# Shaping a nanobody against a DnaJ C-terminal domain

A proline, its rigid ring set between a leucine and an arginine, is the landmark of a site that mixes greasy and charged side chains. The site belongs to the target, a bacterial chaperone DnaJ C-terminal domain-containing protein, and the binder is a nanobody.

Target sequence: MRMARHPDLRVEGSDLVADLEVAPWEAVLGASVSVRTLEGEVMLKIPSGSVGGKKLRLRGQGLPREDGGRGDLYAVLQVQVPAQVDSGERKLWEEISQKSRWQPRGRS

Starting nanobody: QLQLVESGGGLVQAGGSMRLSCAASGTISNYLVGWHRQAPGKQRELVAKIWRKGALYDDSVKGRFTISRDNTKNTVYLQMNSLKVEDTAVYYCAAFDHSYPSWDYWGQGTQVTVSS

The predicted pose of the binder on its target:
């Protein structure tokens, strides 16, 4: 769900940089999510296998440039996990934990 | 809180000109400022926006409208030339302060009526 609160936008010239909160499954599996811009909502494809910190560009969604063109908006992925889950969802997380071979804190 | 007050609207004949003003209660030099309009029964639409020295326009007003600002007066202008009946609307000034991608501050609007 993209409705989570964002930190302030950062301005770089005519470009905007914002954090985009995403679910773990959106990052792992890929997704199309709606991103709010000043012009309305724009669909953004999140590639499968995306990691936190990845920048995705929304062309032309930045600020006006002096040359009459437009800057861009960069969405920086912030992977979020739920603080509370029901018993059914907990079982799914337990299965992922048991079956995954991924190691987040380095090598063996 | 930034306050925005529009002025300069009124009745004008088609082909005529009018200048709208958007006076801000504080410094607006670091804001994106836009003019929007809403005709009766229609959705509000952005017609022009200005960031520093850059400006962008909706295709329906390109070449006829010019957005500008005077930072010493904390005021943004919309010069409207070659007015058409379809330009009839309430015109709103809005500002974006970079906190979230939405127009955060709005004026109450000024009516522009273009008669044939």
């Amino acid at each position: 769900m993209r409705m989570a609160r964002h930190p302030d936008l950062r301005v770089e010239g005519s470009d905007l940089v914002a954090d985009l909160e995403v679910a773990p499954w959106e990052a792992v599996l890929g997704a199309s999510v709606s991103v709010r811009t000043l012009e309305g909502e724009v669909m953004l494809k999140i590639p499968s296998g995306s990691v936190g910190g990845k920048k995705l560009r929304l062309r032309g969604q930045g600020l006006p440039r002096e040359d009459g063109g437009r800057g861009d908006l960069y969405a920086v992925l912030q992977v979020q996990v739920p603080a509370q889950v029901d018993s059914g969802e907990r079982k799914l997380w337990e299965e992922i934990s048991q079956k995954s071979r991924w190691q987040p804190r380095g090598r063996s | 809180q930034l306050q925005l007050v529009e002025s300069g609207g009124g009745l004008v004949q088609a082909g005529g000109s009018m200048r709208l003003s958007c006076a801000a209660s504080g410094t607006i030099s670091n804001y994106l400022v836009g003019w929007h309009r809403q005709a009766p029964g229609k959705q509000r639409e952005l017609v022009a926006k200005i960031w520093r020295k850059g400006a962008l326009y909706d295709d329906s007003v390109k070449g006829r409208f010019t957005i500008s600002r005077d930072n010493t007066k904390n005021t943004v202008y919309l010069q409207m030339n070659s007015l058409k009946v379809e330009d009839t609307a309430v015109y709103y000034c809005a500002a974006f302060d970079h906190s979230y991608p939405s127009w955060d501050y709005w004026g109450q609007g000024t009516q522009v009526t273009v008669s044939s």

Every structure and every effect on binding here is computed, not measured. Residues are numbered sequentially along each chain, with no antibody numbering scheme. Each design adds one mutation to the current lead, the best nanobody so far, and is compared with it.

## The CDR2 and CDR3 loops

Does Tyr100Arg affect how the nanobody binds the target? It doesn't appear to: predicted binding is about the same, and the start remains the current lead. This CDR3 position trades an aromatic ring for a positive charge, but neither version docks reliably enough for its contacts to be read.

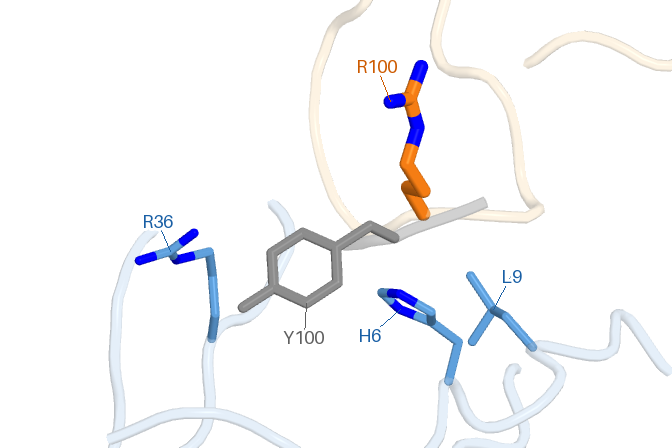
Tyr100Arg, with the old side chain in gray, the new one in orange, and target His6, Leu9 and Arg36 in blue. Each close-up shows one of several predicted models, with close polar atoms joined by dashes; the text goes by what most predictions agree on, which may be fewer bonds.

Arg52Lys: keep or toss? Either would do, as modelled binding hardly moves, so the current lead stands. The swap preserves a positive charge in CDR2, and the nanobody's placement stays uncertain.

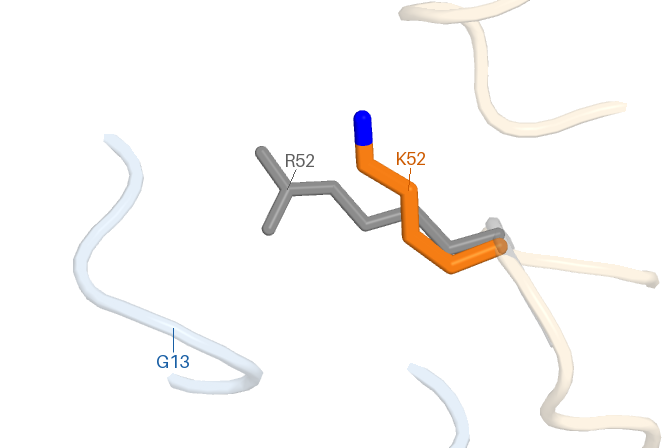
Arg52Lys with target Gly13.

What is the verdict on Gly54Leu: tighter, looser or the same? Looser, by prediction. Leucine adds bulk to CDR2 and restricts a backbone that glycine leaves flexible. Either could matter, but there are no dependable contacts to check.

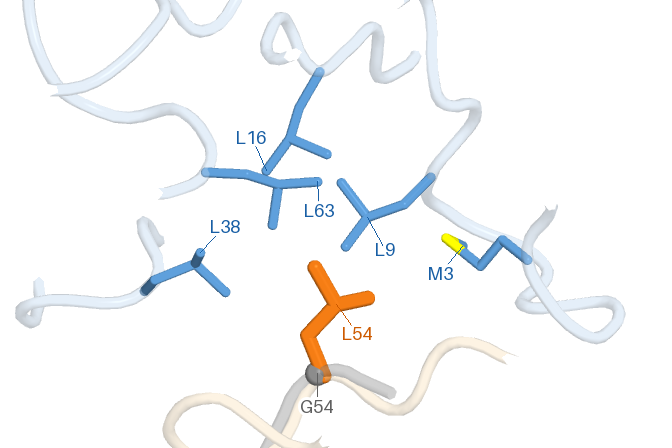
Gly54Leu, the old binder laid onto the new pose, with target Met3, Leu9, Leu16, Leu38 and Leu63.

Is it true that Trp51Val leaves binding unaffected? No, binding is expected to drop. Valine offers far less nonpolar surface than tryptophan, a plausible cost in CDR2, although neither complex is placed with confidence.

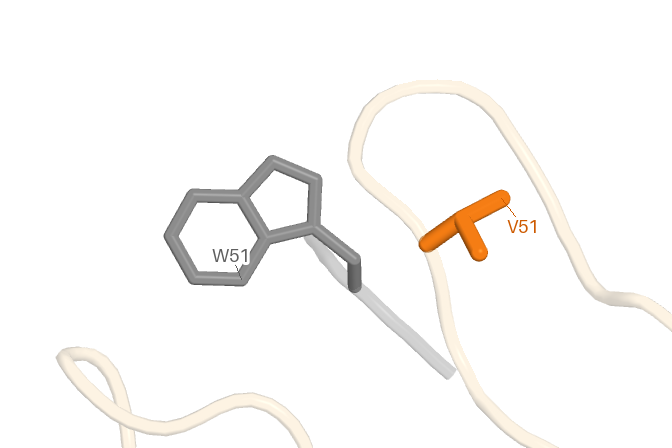
Trp51Val, the old binder laid onto the new pose, with no target residue close enough to draw.

Does Leu56Gln change binding? It seems to: computed binding weakens. A greasy CDR2 side chain becomes a polar amide, but with the docking unresolved, the cause remains open.

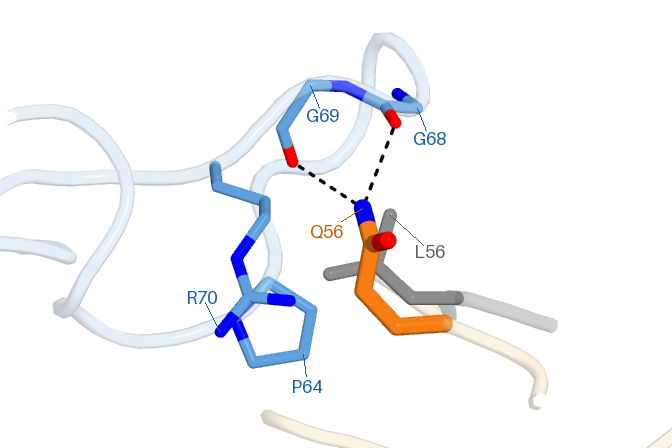
Leu56Gln with target Pro64, Gly68, Gly69 and Arg70.

Gly54Asn: keep or toss? Toss; predicted binding worsens. Again there is no trustworthy pose. Since polar asparagine and greasy leucine both lose, glycine's small size or flexibility may be what counts.

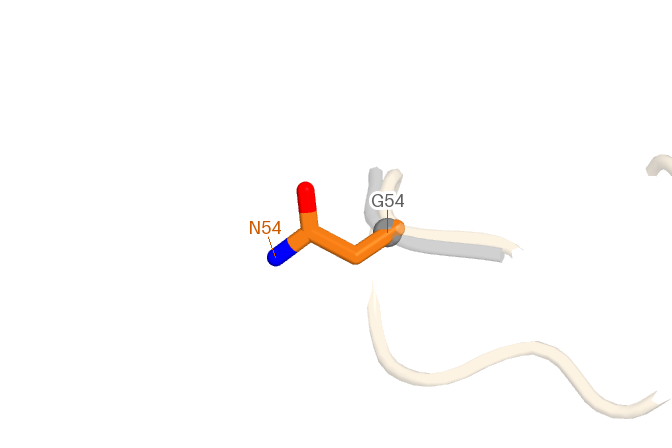
Gly54Asn, the old binder overlaid on the new pose, with no target residue in range.

Is binding tighter, looser or the same with Lys53Thr? Looser, as modelled. CDR2 exchanges a long, positive side chain for a short, branched one, and the placement is too doubtful to identify a lost partner.

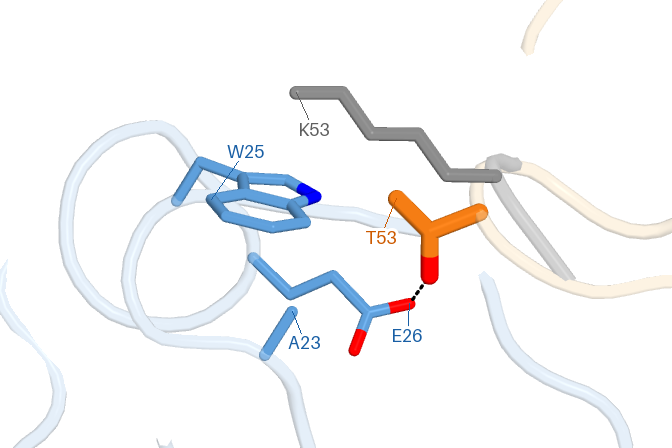
Lys53Thr, the old binder overlaid on the new pose, with target Ala23, Trp25 and Glu26.

Would His98Leu leave binding unaffected? No, predicted binding rises, and this design becomes the current lead. Where the histidine version has no reliable placement, binder Leu98 in CDR3 rests against target Leu9, and their backbones share a hydrogen bond. A nonpolar side chain probably suits this leucine-rich patch better than polar histidine, helping the backbones meet.

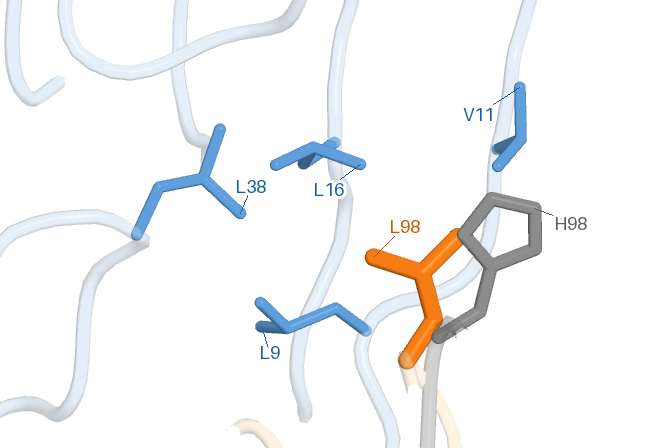
His98Leu with target Leu9, Val11, Leu16 and Leu38.

Does Tyr100Arg affect binding now that Leu98 is in place? It seems to: computed binding improves, and the mutation joins the current lead. Binder Tyr100 lies against target Arg5, whereas the arginine only grazes target His6, so the contacts do not explain the gain. The same mutation is neutral in the starting nanobody, which shows how an effect can depend on the surrounding sequence.

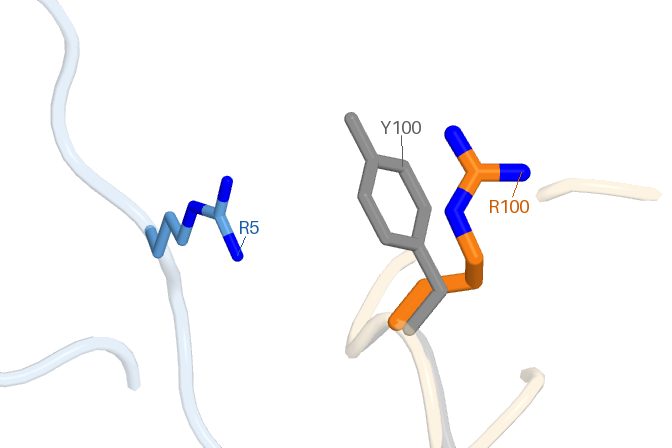
Tyr100Arg with target Arg5.

## The surface around target Leu38 and Pro64

Trp51Phe: keep or toss? Toss; predicted binding worsens sharply. Binder Trp51 spans target Val11, Leu63 and Pro64, while phenylalanine loses Val11, and the pose shifts. Binder Leu98 gives up its hydrogen bond and packing with target Leu9 for contact with Val11 and Leu63, and binder Pro101 leaves target His6. Since valine also loses at position 51, the full tryptophan ring system seems necessary to hold the nanobody in register.

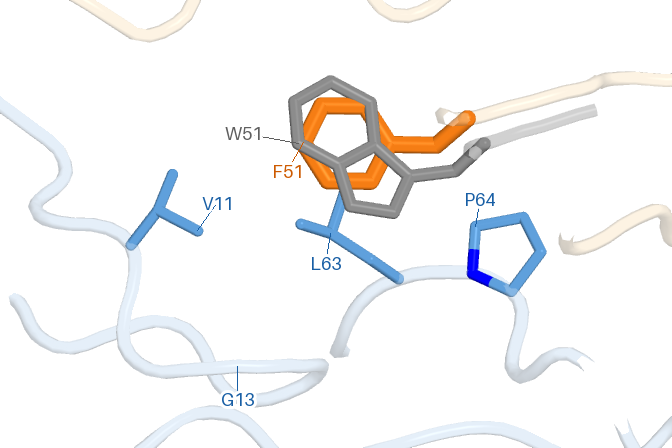
Trp51Phe with target Val11, Gly13, Leu63 and Pro64.

What is the verdict on Phe96Trp: tighter, looser or the same? Looser, by prediction. Either ring at this CDR3 position meets target Leu38. Binder Leu98 gains target Leu63, but binder Leu32 loses target Pro64, and binder Pro101 loses target His6 and Leu9. The larger ring may nudge its neighbors out of place.

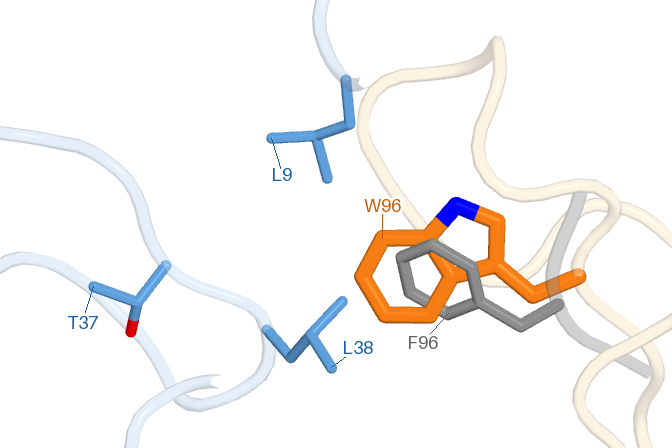
Phe96Trp with target Leu9, Thr37 and Leu38.

Is it true that Leu56Tyr leaves binding unaffected? No, modelled binding drops steeply. Tyrosine touches target Pro64 and Arg70 just as leucine does, and binder Phe96 even gains target Leu9. The contacts do not account for the loss, though the long, rigid ring may be hard to accommodate.

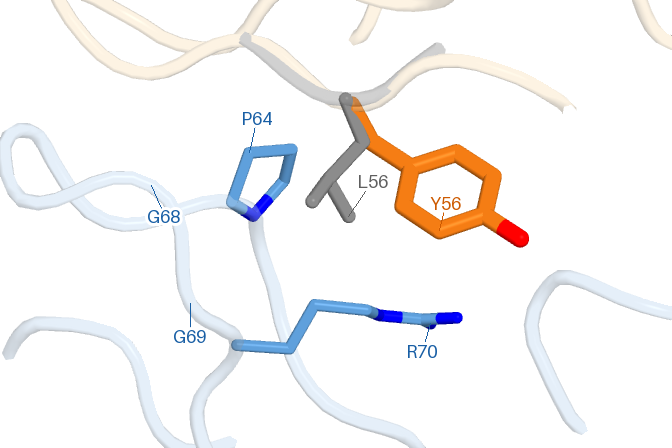
Leu56Tyr with target Pro64, Gly68, Gly69 and Arg70.

Does Leu56Ser alter binding? It doesn't appear to in the prediction, so the current lead retains Leu56. Serine still meets target Pro64 and Arg70. Binder Leu32 loses target Pro64, while binder Leu46 gains target Glu39 and binder Lys49 gains target Leu38 and Arg70. These changes may offset one another. With glutamine and tyrosine both losing, length seems to matter more here than polarity.

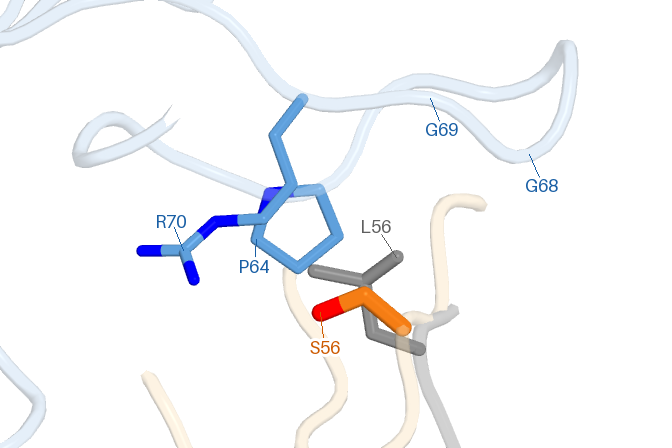
Leu56Ser with target Pro64, Gly68, Gly69 and Arg70.

## Along CDR3 and the CDR2 turn

Asp104Ala: keep or toss? Keep; computed binding improves, and this design becomes the current lead. Neither residue at this CDR3 position makes lasting contact with the target, so the effect is presumably indirect. Removing the negative charge might change how the loop settles.

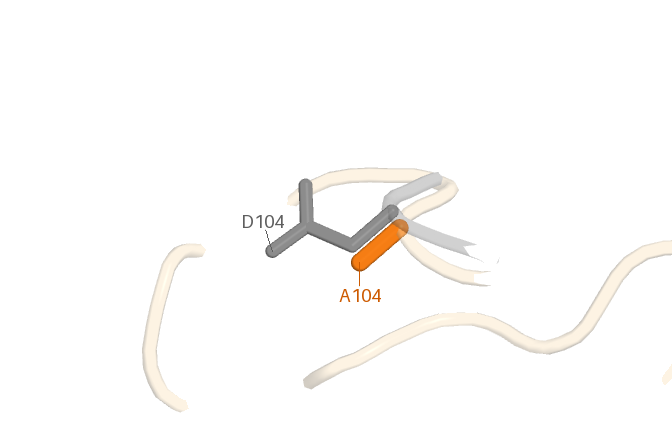
Asp104Ala, with no target residue near enough to draw.

Is binding tighter, looser or the same with Gly54Val? Looser, as modelled. Glycine only brushes target Pro64, Arg65 and Glu66, whereas valine presses against them, and binder Leu56 gains target Gly68. However, binder Leu32 loses target Leu63, binder Lys53 loses target Glu66, and the backbone of binder Pro101 loses its hydrogen bond to target Arg36. The added packing appears to unseat other contacts.

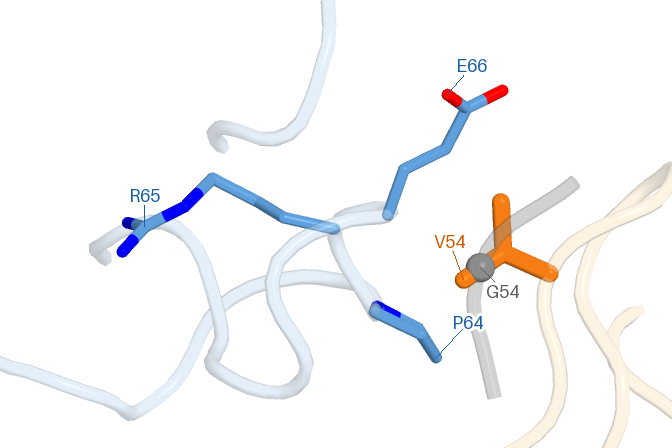
Gly54Val with target Pro64, Arg65 and Glu66.

Would Phe96Gly leave binding unaffected? No, a large drop is predicted. Without its ring, position 96 no longer reaches target Leu38. Binder Leu98 moves its packing from target Leu9 to Val11 and Leu63, and binder Pro101 loses its hydrogen bond to target Arg36. A new hydrogen bond from binder Trp51 to the backbone of target Gly13 does not make up for this. As tryptophan also loses, phenylalanine looks well sized for the space.

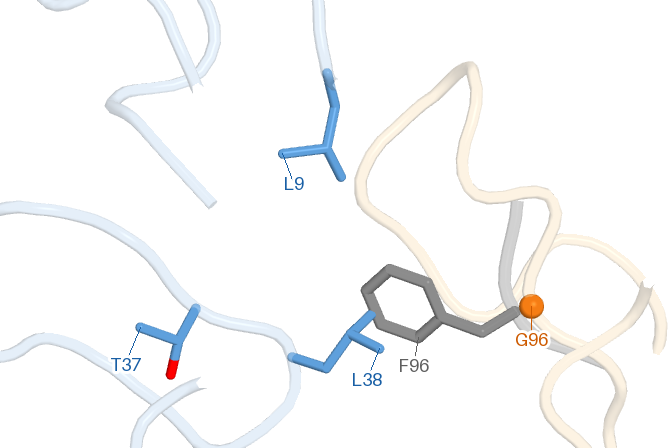
Phe96Gly with target Leu9, Thr37 and Leu38.

Does Gly54Trp affect binding? It seems to: predicted binding weakens. Tryptophan lies against target Pro64, Arg65 and Glu66, which glycine merely skims, but binder Lys53 again loses target Glu66. Every replacement tried here loses, suggesting that the turn needs glycine's compactness or backbone freedom.

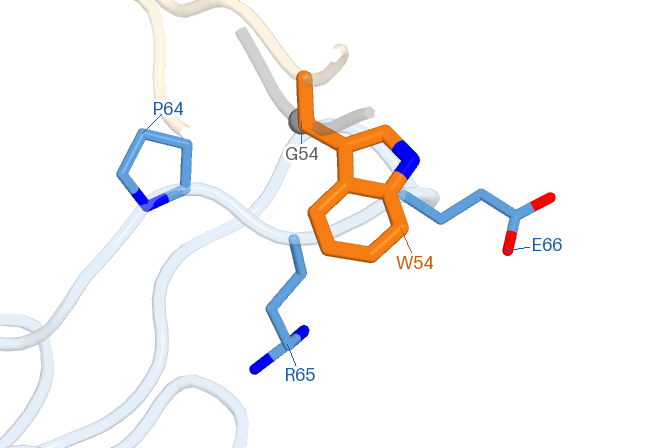
Gly54Trp with target Pro64, Arg65 and Glu66.

Ser99Phe: keep or toss? Toss; modelled binding worsens. Serine lightly touches target His6 and Asp8. Phenylalanine leans on Asp8, and binder Pro101 gains target Pro7. A greasy ring is probably a poor neighbor for a charged aspartate, which prefers water or polar partners.

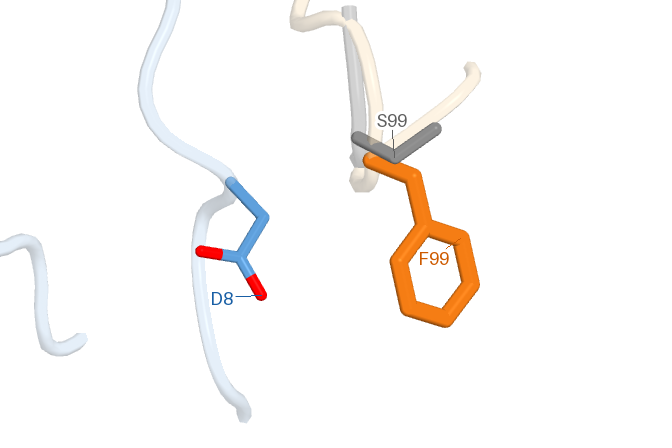
Ser99Phe with target Asp8.

What is the verdict on Pro101Phe: tighter, looser or the same? Much looser, by prediction. Proline nestles against target His6, Leu9 and Arg36, with a hydrogen bond from its backbone to Arg36. Phenylalanine keeps Leu9 and Arg36 and reaches target Thr37 and Leu38, but loses His6 and that hydrogen bond. The backbone bond between binder Leu98 and target Leu9 also disappears. Proline's rigidity likely holds CDR3 in the shape these bonds require.

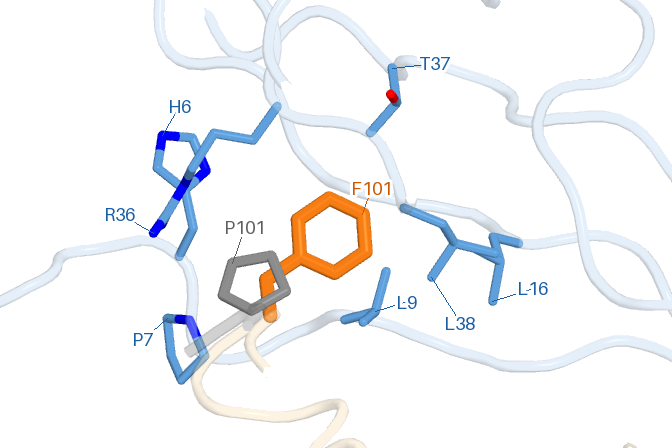
Pro101Phe with target His6, Pro7, Leu9, Leu16, Arg36, Thr37 and Leu38.

## The whole interface

The best design in the series is His98Leu + Tyr100Arg + Asp104Ala. Its predicted binding is far better than the start's, with moderate confidence in the modelled interface.

Final nanobody: QLQLVESGGGLVQAGGSMRLSCAASGTISNYLVGWHRQAPGKQRELVAKIWRKGALYDDSVKGRFTISRDNTKNTVYLQMNSLKVEDTAVYYCAAFDLSRPSWAYWGQGTQVTVSS

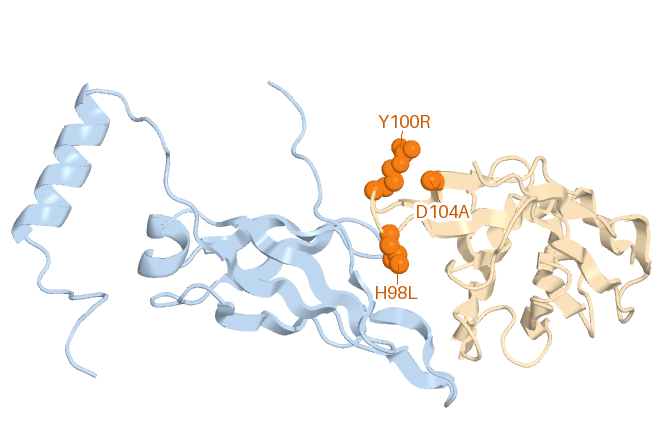
The whole final complex, with the target in pale blue, the binder in pale orange and side chains that differ from the start as orange spheres.

The predictions favor a fitted nonpolar core supported by backbone hydrogen bonds. In CDR3, that means leucine at 98 against target Leu9, phenylalanine at 96 on target Leu38, and proline at 101 beside target His6, Leu9 and Arg36. In CDR2, it means a broad tryptophan at 51 across target Val11, Leu63 and Pro64, glycine at 54, and leucine or the smaller serine at 56.

Binder Leu32 in CDR1 adds packing on target Leu38, Leu63 and Pro64, and binder Lys49 forms a salt bridge with target Glu39 while sitting near the like charge of target Arg70; neither position is varied here. Lysine is preferred to threonine at 53, next to target Glu66. With Leu98 present, arginine at 100 and alanine at 104 are favored despite little or no contact.

The predictions disfavor shrinking the aromatics at 51 and 96, replacing Gly54, and adding aromatic bulk at 56, 96, 99 or 101. On this target, they reward preserving the core packing and backbone hydrogen bonds over simply touching more surface.